Mutational analysis of a minibinder against NADP oxidoreductase

The target is NADP oxidoreductase, or a domain of it, with the sequence: MNTLVMVDPRQVADGDHHVFVCGNDTQAKAQVNELLTSFGWKNILDMGDITAARGTEMLLPVWLRLWGTLQTPMFNFKIVQ

The starting minibinder is: SRSLRNLVRLLLRLDPEDFSTLYAYVLFEAILNGEIDFEEIGITPEEFAERVVRAVKRVLESEPFKEYIRERIKSAPPEVREFLKAVLERL

Folding the sequences together gives this model.
């Protein structure tokens, strides 16, 4: 995800997209969650402990390919159900 | 920006073995786009590369990511190039 989107998520689809948090440290997740909320994040998904991180980390290779295809870094993933 | 610097400082205090490495990619992109001043943050490019590699070691071993790093080195400013080379050396 582009850093401009990370610190101001409303730049893309008025914030209607997702960011993921994984980790063993509940207090660290709470601190990160609070900071992300202050940036304007509405959809912060707690994916569980650190074992989930490998799956979410694979978004980076996909994101890099999408950047090359779309010719812009101003996009993010949204979970639709 | 101030928000980005606050995020960087928070993430640098976290143990990458206990917290998601996904945020390390945000820090990586910030450096690539010239949005991080290493002196302002109080860390050297090599120290920062070491923390990033610790945070994302398994993804950094992937060929797509290594190829991305090699591509960015070609056009990177000197300080960013030093960081990227340090990342590759640790793979």
């Amino acid at each position: 995800m582009n850093t401009l989107v990370m610190v101001d998520p409303r730049q893309v689809a008025d914030g209607d997209h997702h960011v993921f948090v994984c980790g063993n440290d509940t207090q660290a997740k709470a601190q990160v969650n609070e900071l992300l909320t202050s940036f304007g994040w509405k959809n912060i998904l707690d994916m569980g402990d650190i074992t989930a991180a490998r799956g979410t980390e694979m978004l980076l290779p996909v994101w890099l390919r999408l950047w090359g295809t779309l010719q812009t870094p101003m996009f993010n993933f949204k979970i639709v159900q | 920006s101030r928000s980005l610097r606050n995020l960087v400082r928070l993430l640098l205090r976290l143990d990458p073995e206990d917290f998601s490495t996904l945020y390390a990619y945000v820090l990586f992109e910030a450096i690539l786009n010239g949005e991080i001043d290493f002196e302002e943050i109080g860390i050297t490019p090599e120290e920062f590369a070491e923390r990033v590699v610790r945070a994302v070691k398994r993804v950094l071993e992937s060929e797509p990511f290594k190829e991305y790093i090699r591509e960015r080195i070609k056009s990177a400013p000197p300080e960013v190039r030093e960081f990227l080379k340090a990342v590759l050396e640790r793979l």

All structures and outcomes here come from a structure prediction model, and none has been tested experimentally.

The first variant of the binder carries L10F, D18E, E29Q and F65Y, and is predicted to bind worse than the starting design, which remains the incumbent. In the starting binder, L10 lies against target Q31, V32 and L35, D18 makes a backbone hydrogen bond with target N24, E29 touches target T3, and F65 rests on target L60. The model cannot place the variant reliably, so its contacts are unknown.

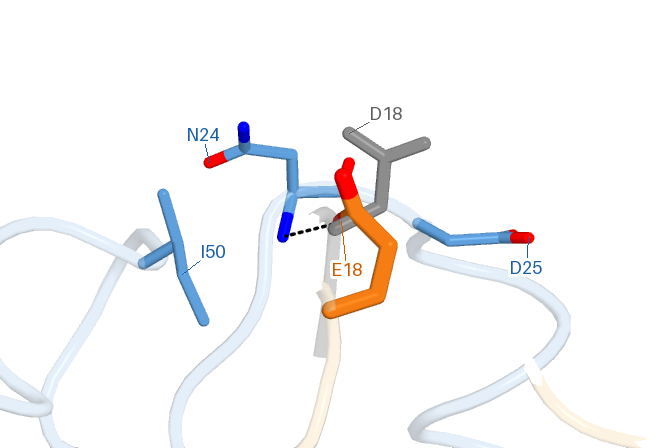
D18E near target N24, D25 and I50, with the old side chain gray, the new one orange and target residues blue. Dashes in these pictures mark polar contacts in a single prediction; the description keeps to bonds found in a majority of the models.

L7Q with R72Y is predicted to impair binding. Binder L7, in the first helix, sits among target M6, L35 and F39, while R72 only grazes target W67. The variant's position is uncertain, but a polar amide is plausibly a poor substitute for leucine in such hydrophobic surroundings.

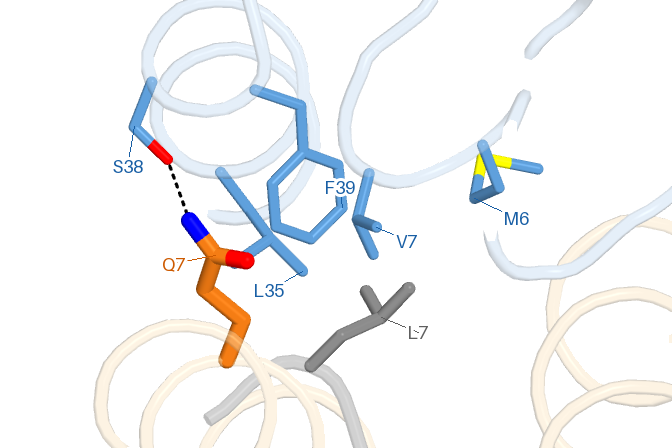
L7Q beside target M6, L35 and F39.

With Y23M and R58Q, computed binding goes down and no dependable complex emerges. Binder Y23 covers target V21, V32 and L36, a surface that flexible methionine may fill less well than a ring. R58Q removes a positive charge next to target R54, but any relief of repulsion is not enough to rescue the pair.

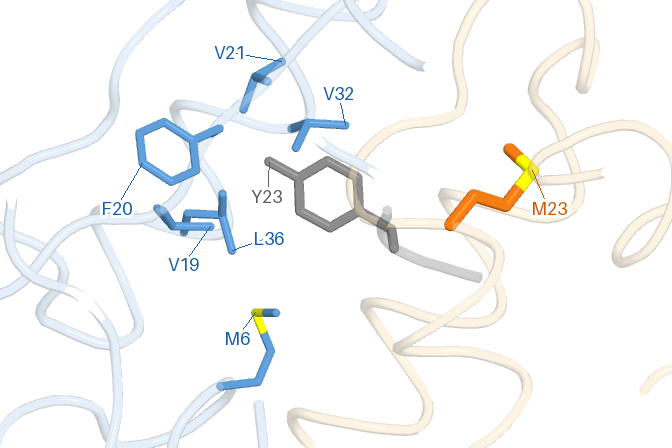
Y23M among target V21, V32 and L36.

The variant with A30N and Y68F is less likely to bind, by the model. Binder A30 only brushes target T3, and Y68 lies on target L64 and W67. Phenylalanine keeps that ring, and with no reliable placement the contacts leave the decline unexplained.

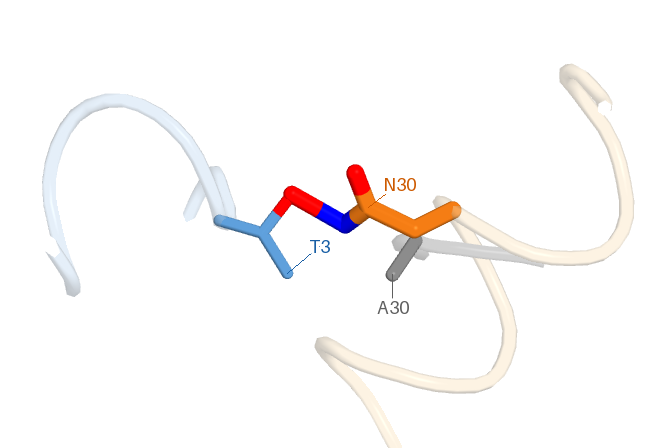
A30N next to target T3.

S3V and E29L together are predicted to weaken binding. Binder S3 adjoins target V7 and F39, and E29 meets target T3. Both replacements are more hydrophobic, yet the model finds no convincing arrangement. Leucine cannot hydrogen bond through its side chain, which may matter beside a threonine.

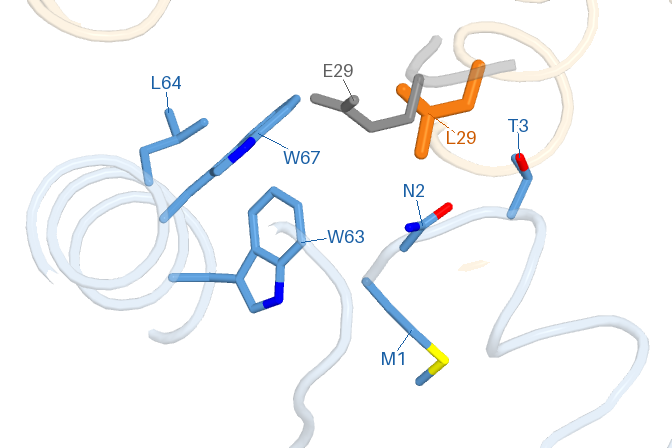
E29L near target N2, T3 and W63.

S1E combined with S3W is predicted to bind worse. Binder S1 is at the fringe of target V7, while S3 fits against target V7 and F39. Tryptophan may be too bulky there, although the complex is too uncertain to show a clash.

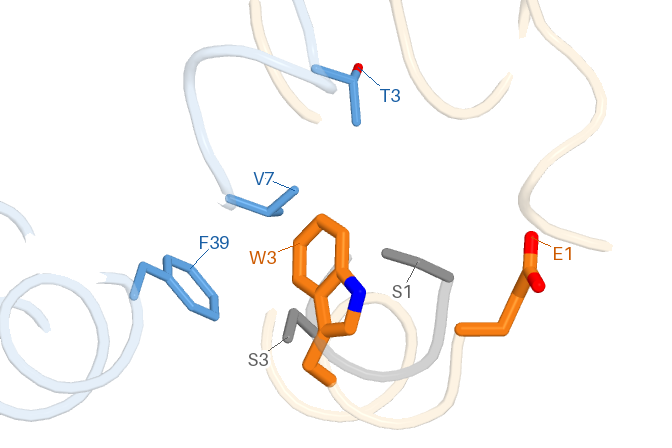
S3W and S1E near target T3, V7 and F39.

For L4I, Y25F, E35Q and R72Q, computed binding falls. Binder L4 contacts target T3 and V7, Y25 contacts target L60, and E35 and R72 contribute little directly. These mostly conservative changes leave the binder without a settled position, and the old contacts do not say why.

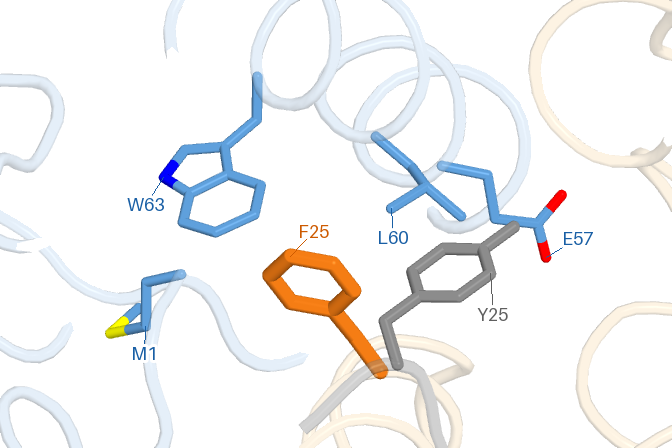
Y25F near target M1, E57, L60 and W63.

The variant carrying V26I, L27P, E29D and V56I is predicted to bind much more tightly, and it becomes the incumbent. Where binder E29 merely touched target T3, the shorter D29 hydrogen bonds to that residue's side chain and backbone and also contacts target N2 and W63. Binder I26 keeps the contact with target M6, I56 lightly touches target E57 and L60, and P27 makes no lasting contact.

The rest of the interface adjusts as well. Binder S20 gains a hydrogen bond to target R54 and binder T21 gains one to target T56, while binder L4 leaves target V7 and binder Y25 leaves target L60. Aspartate anchoring the start of a target helix is an attractive explanation, but proline may also reshape the binder's second helix, and no mutation is tested alone.

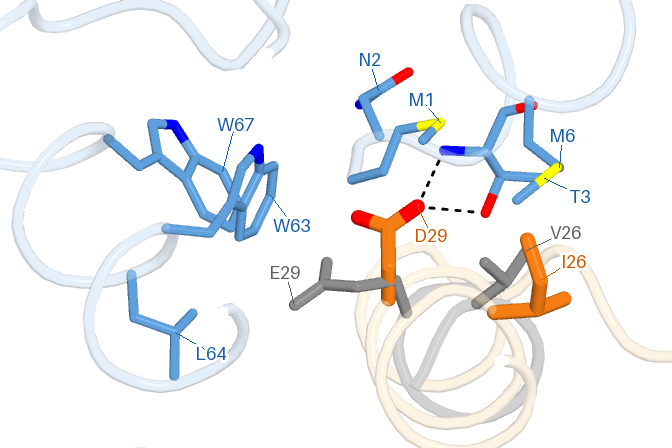
E29D and V26I with target N2, T3, M6 and W63.

Adding S3P and S20G to this incumbent is predicted to impair binding. Binder P3 retains the contacts with target V7 and F39. G20, lacking a hydroxyl, gives up serine's hydrogen bonds to target R54 and E57, and nearby binder D18 loses its hold on target N24 and D25. These polar losses probably outweigh gains elsewhere, such as binder L22 reaching target M6.

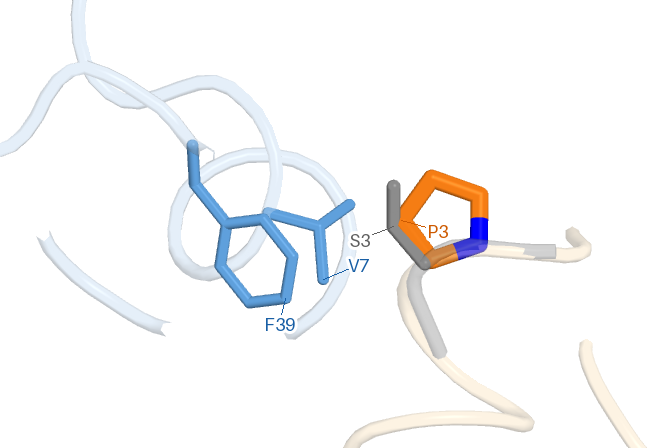
S3P against target V7 and F39.

L4M, L10F, F19W and D29R make the binder far less likely to bind, by the model, and its placement becomes unreliable. Binder L4 touches target T3, L10 lies on target V32 and L35, and F19 covers target A28, K29 and V32, so larger residues may crowd these sites. Arginine also replaces the short hydrogen-bond acceptor facing target T3 with a long, positive donor.

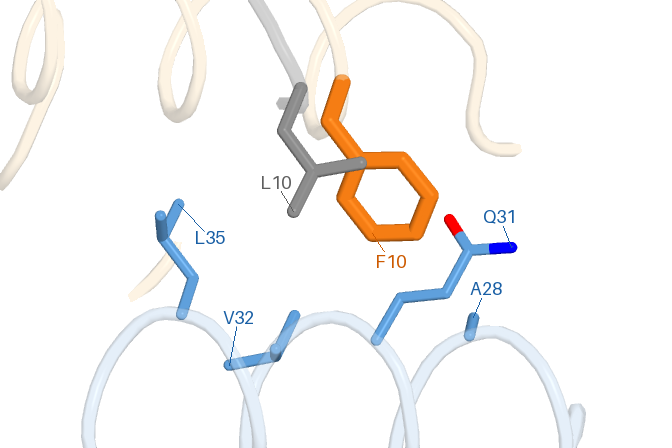
L10F beside target Q31, V32 and L35.

Computed binding drops sharply with S3L, T21Q, Y25Q and R58E, and no trustworthy complex results. Besides enlarging binder S3, the variant removes the T21 hydroxyl that bonds to target T56 and the Y25 ring that now lies against target M1, M6, V19 and L59. Binder R58 sits near target R54 but forms a salt bridge with target E57, so reversing its charge may simply exchange one repulsion for another.

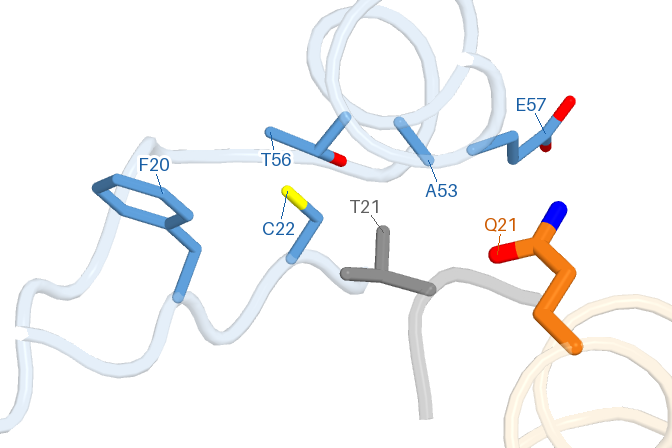
T21Q, overlaid on the earlier design's pose, near target F20, T56 and E57.

The combination L10F, N33D, F65W and Y68F is predicted to bind much worse, with no well-defined docking. Binder F65 lies across target L60, P61 and L64, Y68 meets target L64, and N33 skims target N2 and W67. L10F again appears in a losing variant, which suggests limited room by target V32 and L35, though it always comes with other mutations.

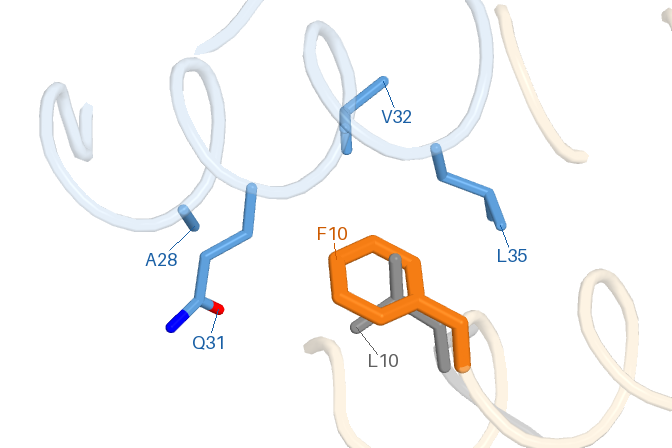
L10F with target A28, Q31, V32 and L35.

S20P with D29N is predicted to bind more weakly. Binder P20 contacts target I50 and A53 in place of hydrogen bonding to target R54 and E57. N29 stays against target N2, T3 and W63, but trades the hydrogen bonds to T3 for one to the backbone of target M1. Binder D18 also leaves target G23 and N24. Similar size appears insufficient at position 29 if the bonding pattern changes.

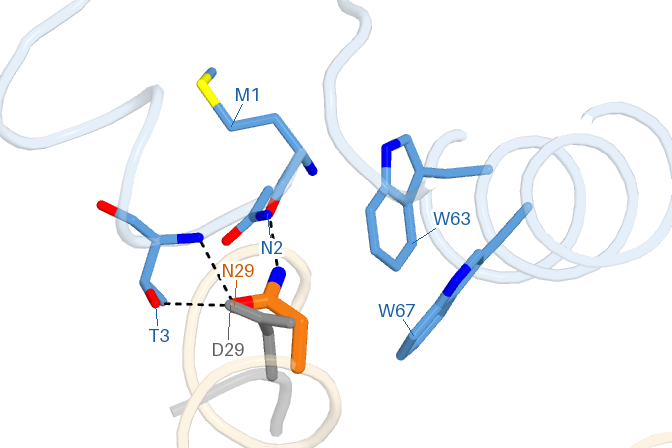
D29N near target M1, N2, T3 and W63.

I41V and I43V are predicted to improve binding, and the variant becomes the incumbent. Both positions lie in a binder loop with no stable target contact before or after, and the only interface change is that binder Y25 leaves target L59. The contacts do not explain the gain, which may arise within the binder's own fold.

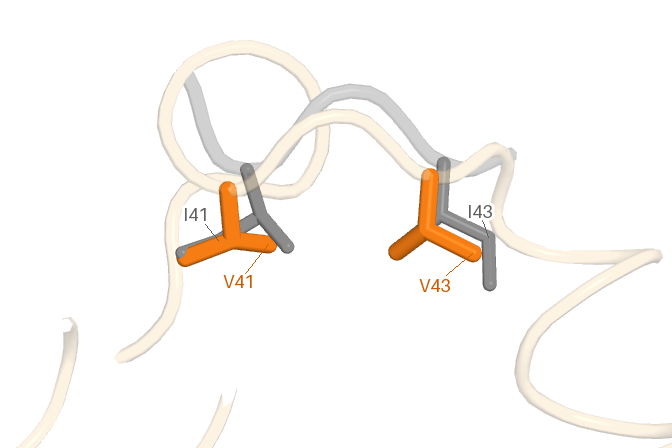
I41V and I43V, with no target residue close enough to draw.

With Y68V and K85E, computed binding goes up, and both mutations are carried forward. Binder Y68, in the fourth helix, no longer contacts the target steadily in the incumbent, and neither does V68. Position 85, in the fifth helix, also stays off the interface. Any benefit is presumably indirect.

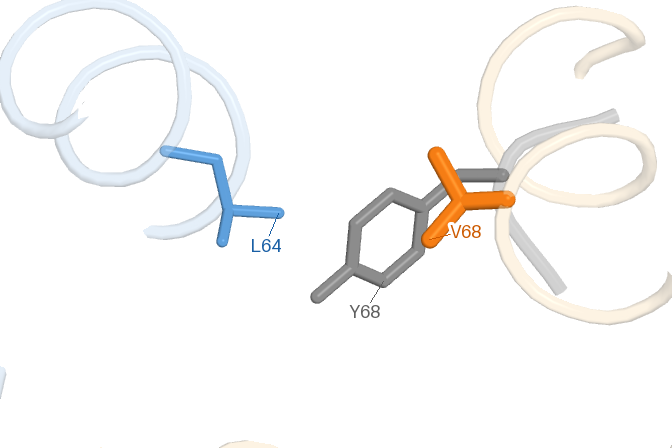
Y68V near target L64.

S1E, L10D, L14F and S20D are predicted to impair binding severely, and the model cannot position the variant with confidence. Binder L10D brings a charge to the largely hydrophobic patch at target Q31, V32 and L35, and L14F adds bulk against target A28. S20D could attract target R54 but repel target E57, whereas serine bonds to both. Binder S1 is peripheral.

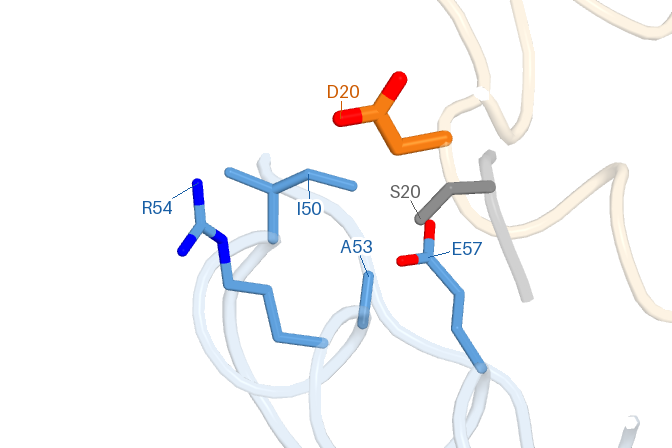
S20D near target R54 and E57.

The variant with S3M and A30Q is predicted to bind far more weakly. Binder M3 keeps the contacts with target V7 and F39, and Q30 adds a hydrogen bond to target T3. However, binder D29 loses its bond to the T3 backbone and its contact with target N2, and binder I26 comes off target M6. The larger side chains may displace a better set of interactions than they supply.

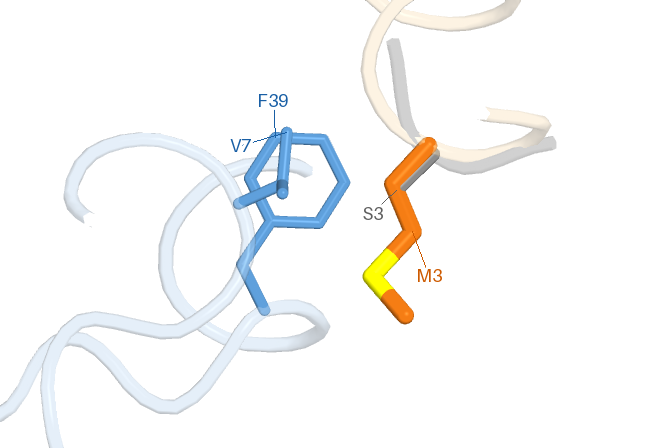
S3M against target V7 and F39.

L7P and F65I lower computed binding greatly and leave the complex unresolved. Proline removes the binder leucine lying on target L35 and F39 and may distort the first helix. Isoleucine replaces the binder ring spanning target L60, P61 and L64, so both hydrophobic patches are probably disturbed.

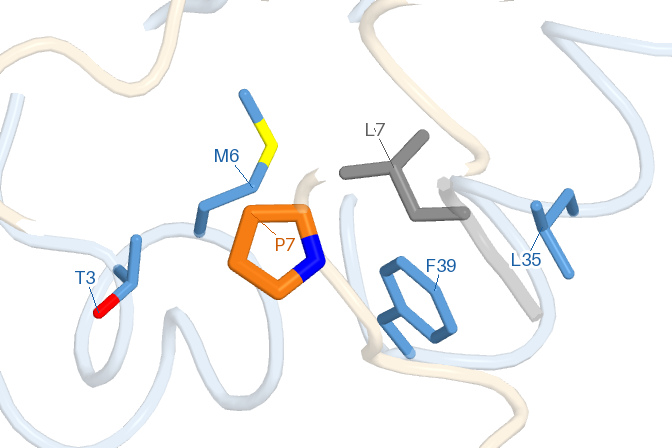
L7P, overlaid on the earlier design's pose, near target M6, L35 and F39.

The best design overall carries V26I, L27P, E29D, I41V, I43V, V56I, Y68V and K85E. It has a confidently modelled interface and is predicted to bind far better than the starting design. Its sequence is: SRSLRNLVRLLLRLDPEDFSTLYAYIPFDAILNGEIDFEEVGVTPEEFAERVVRAIKRVLESEPFKEVIRERIKSAPPEVREFLEAVLERL

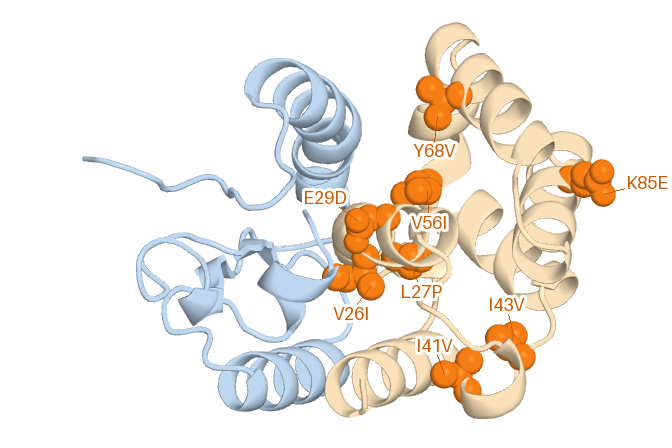
The final complex, with the target pale blue, the binder pale orange and side chains that differ from the start as orange spheres.

For this target, the predictions favor hydrophobic coverage supported by short polar side chains. Binder L7, L10 and F19 cover the target surface around A28, V32, L35 and F39, binder Y25 and I26 meet target M6, and binder V59 and F65 lie on target L60 and its neighbors. The favored polar residues in the binder are D29 for target T3, S20 for target R54 and E57, T21 for target T56, D18 for the backbone of target N24 and D25, and R58 for a salt bridge with target E57.

The predictions disfavor polar residues or proline at binder position 7, a ring or a charge at 10, larger residues at 3 and 30, and replacement of S20, D29 or F65. Changes away from the interface can also improve predicted binding. Because every variant combines mutations, these preferences are inferences from groups of changes.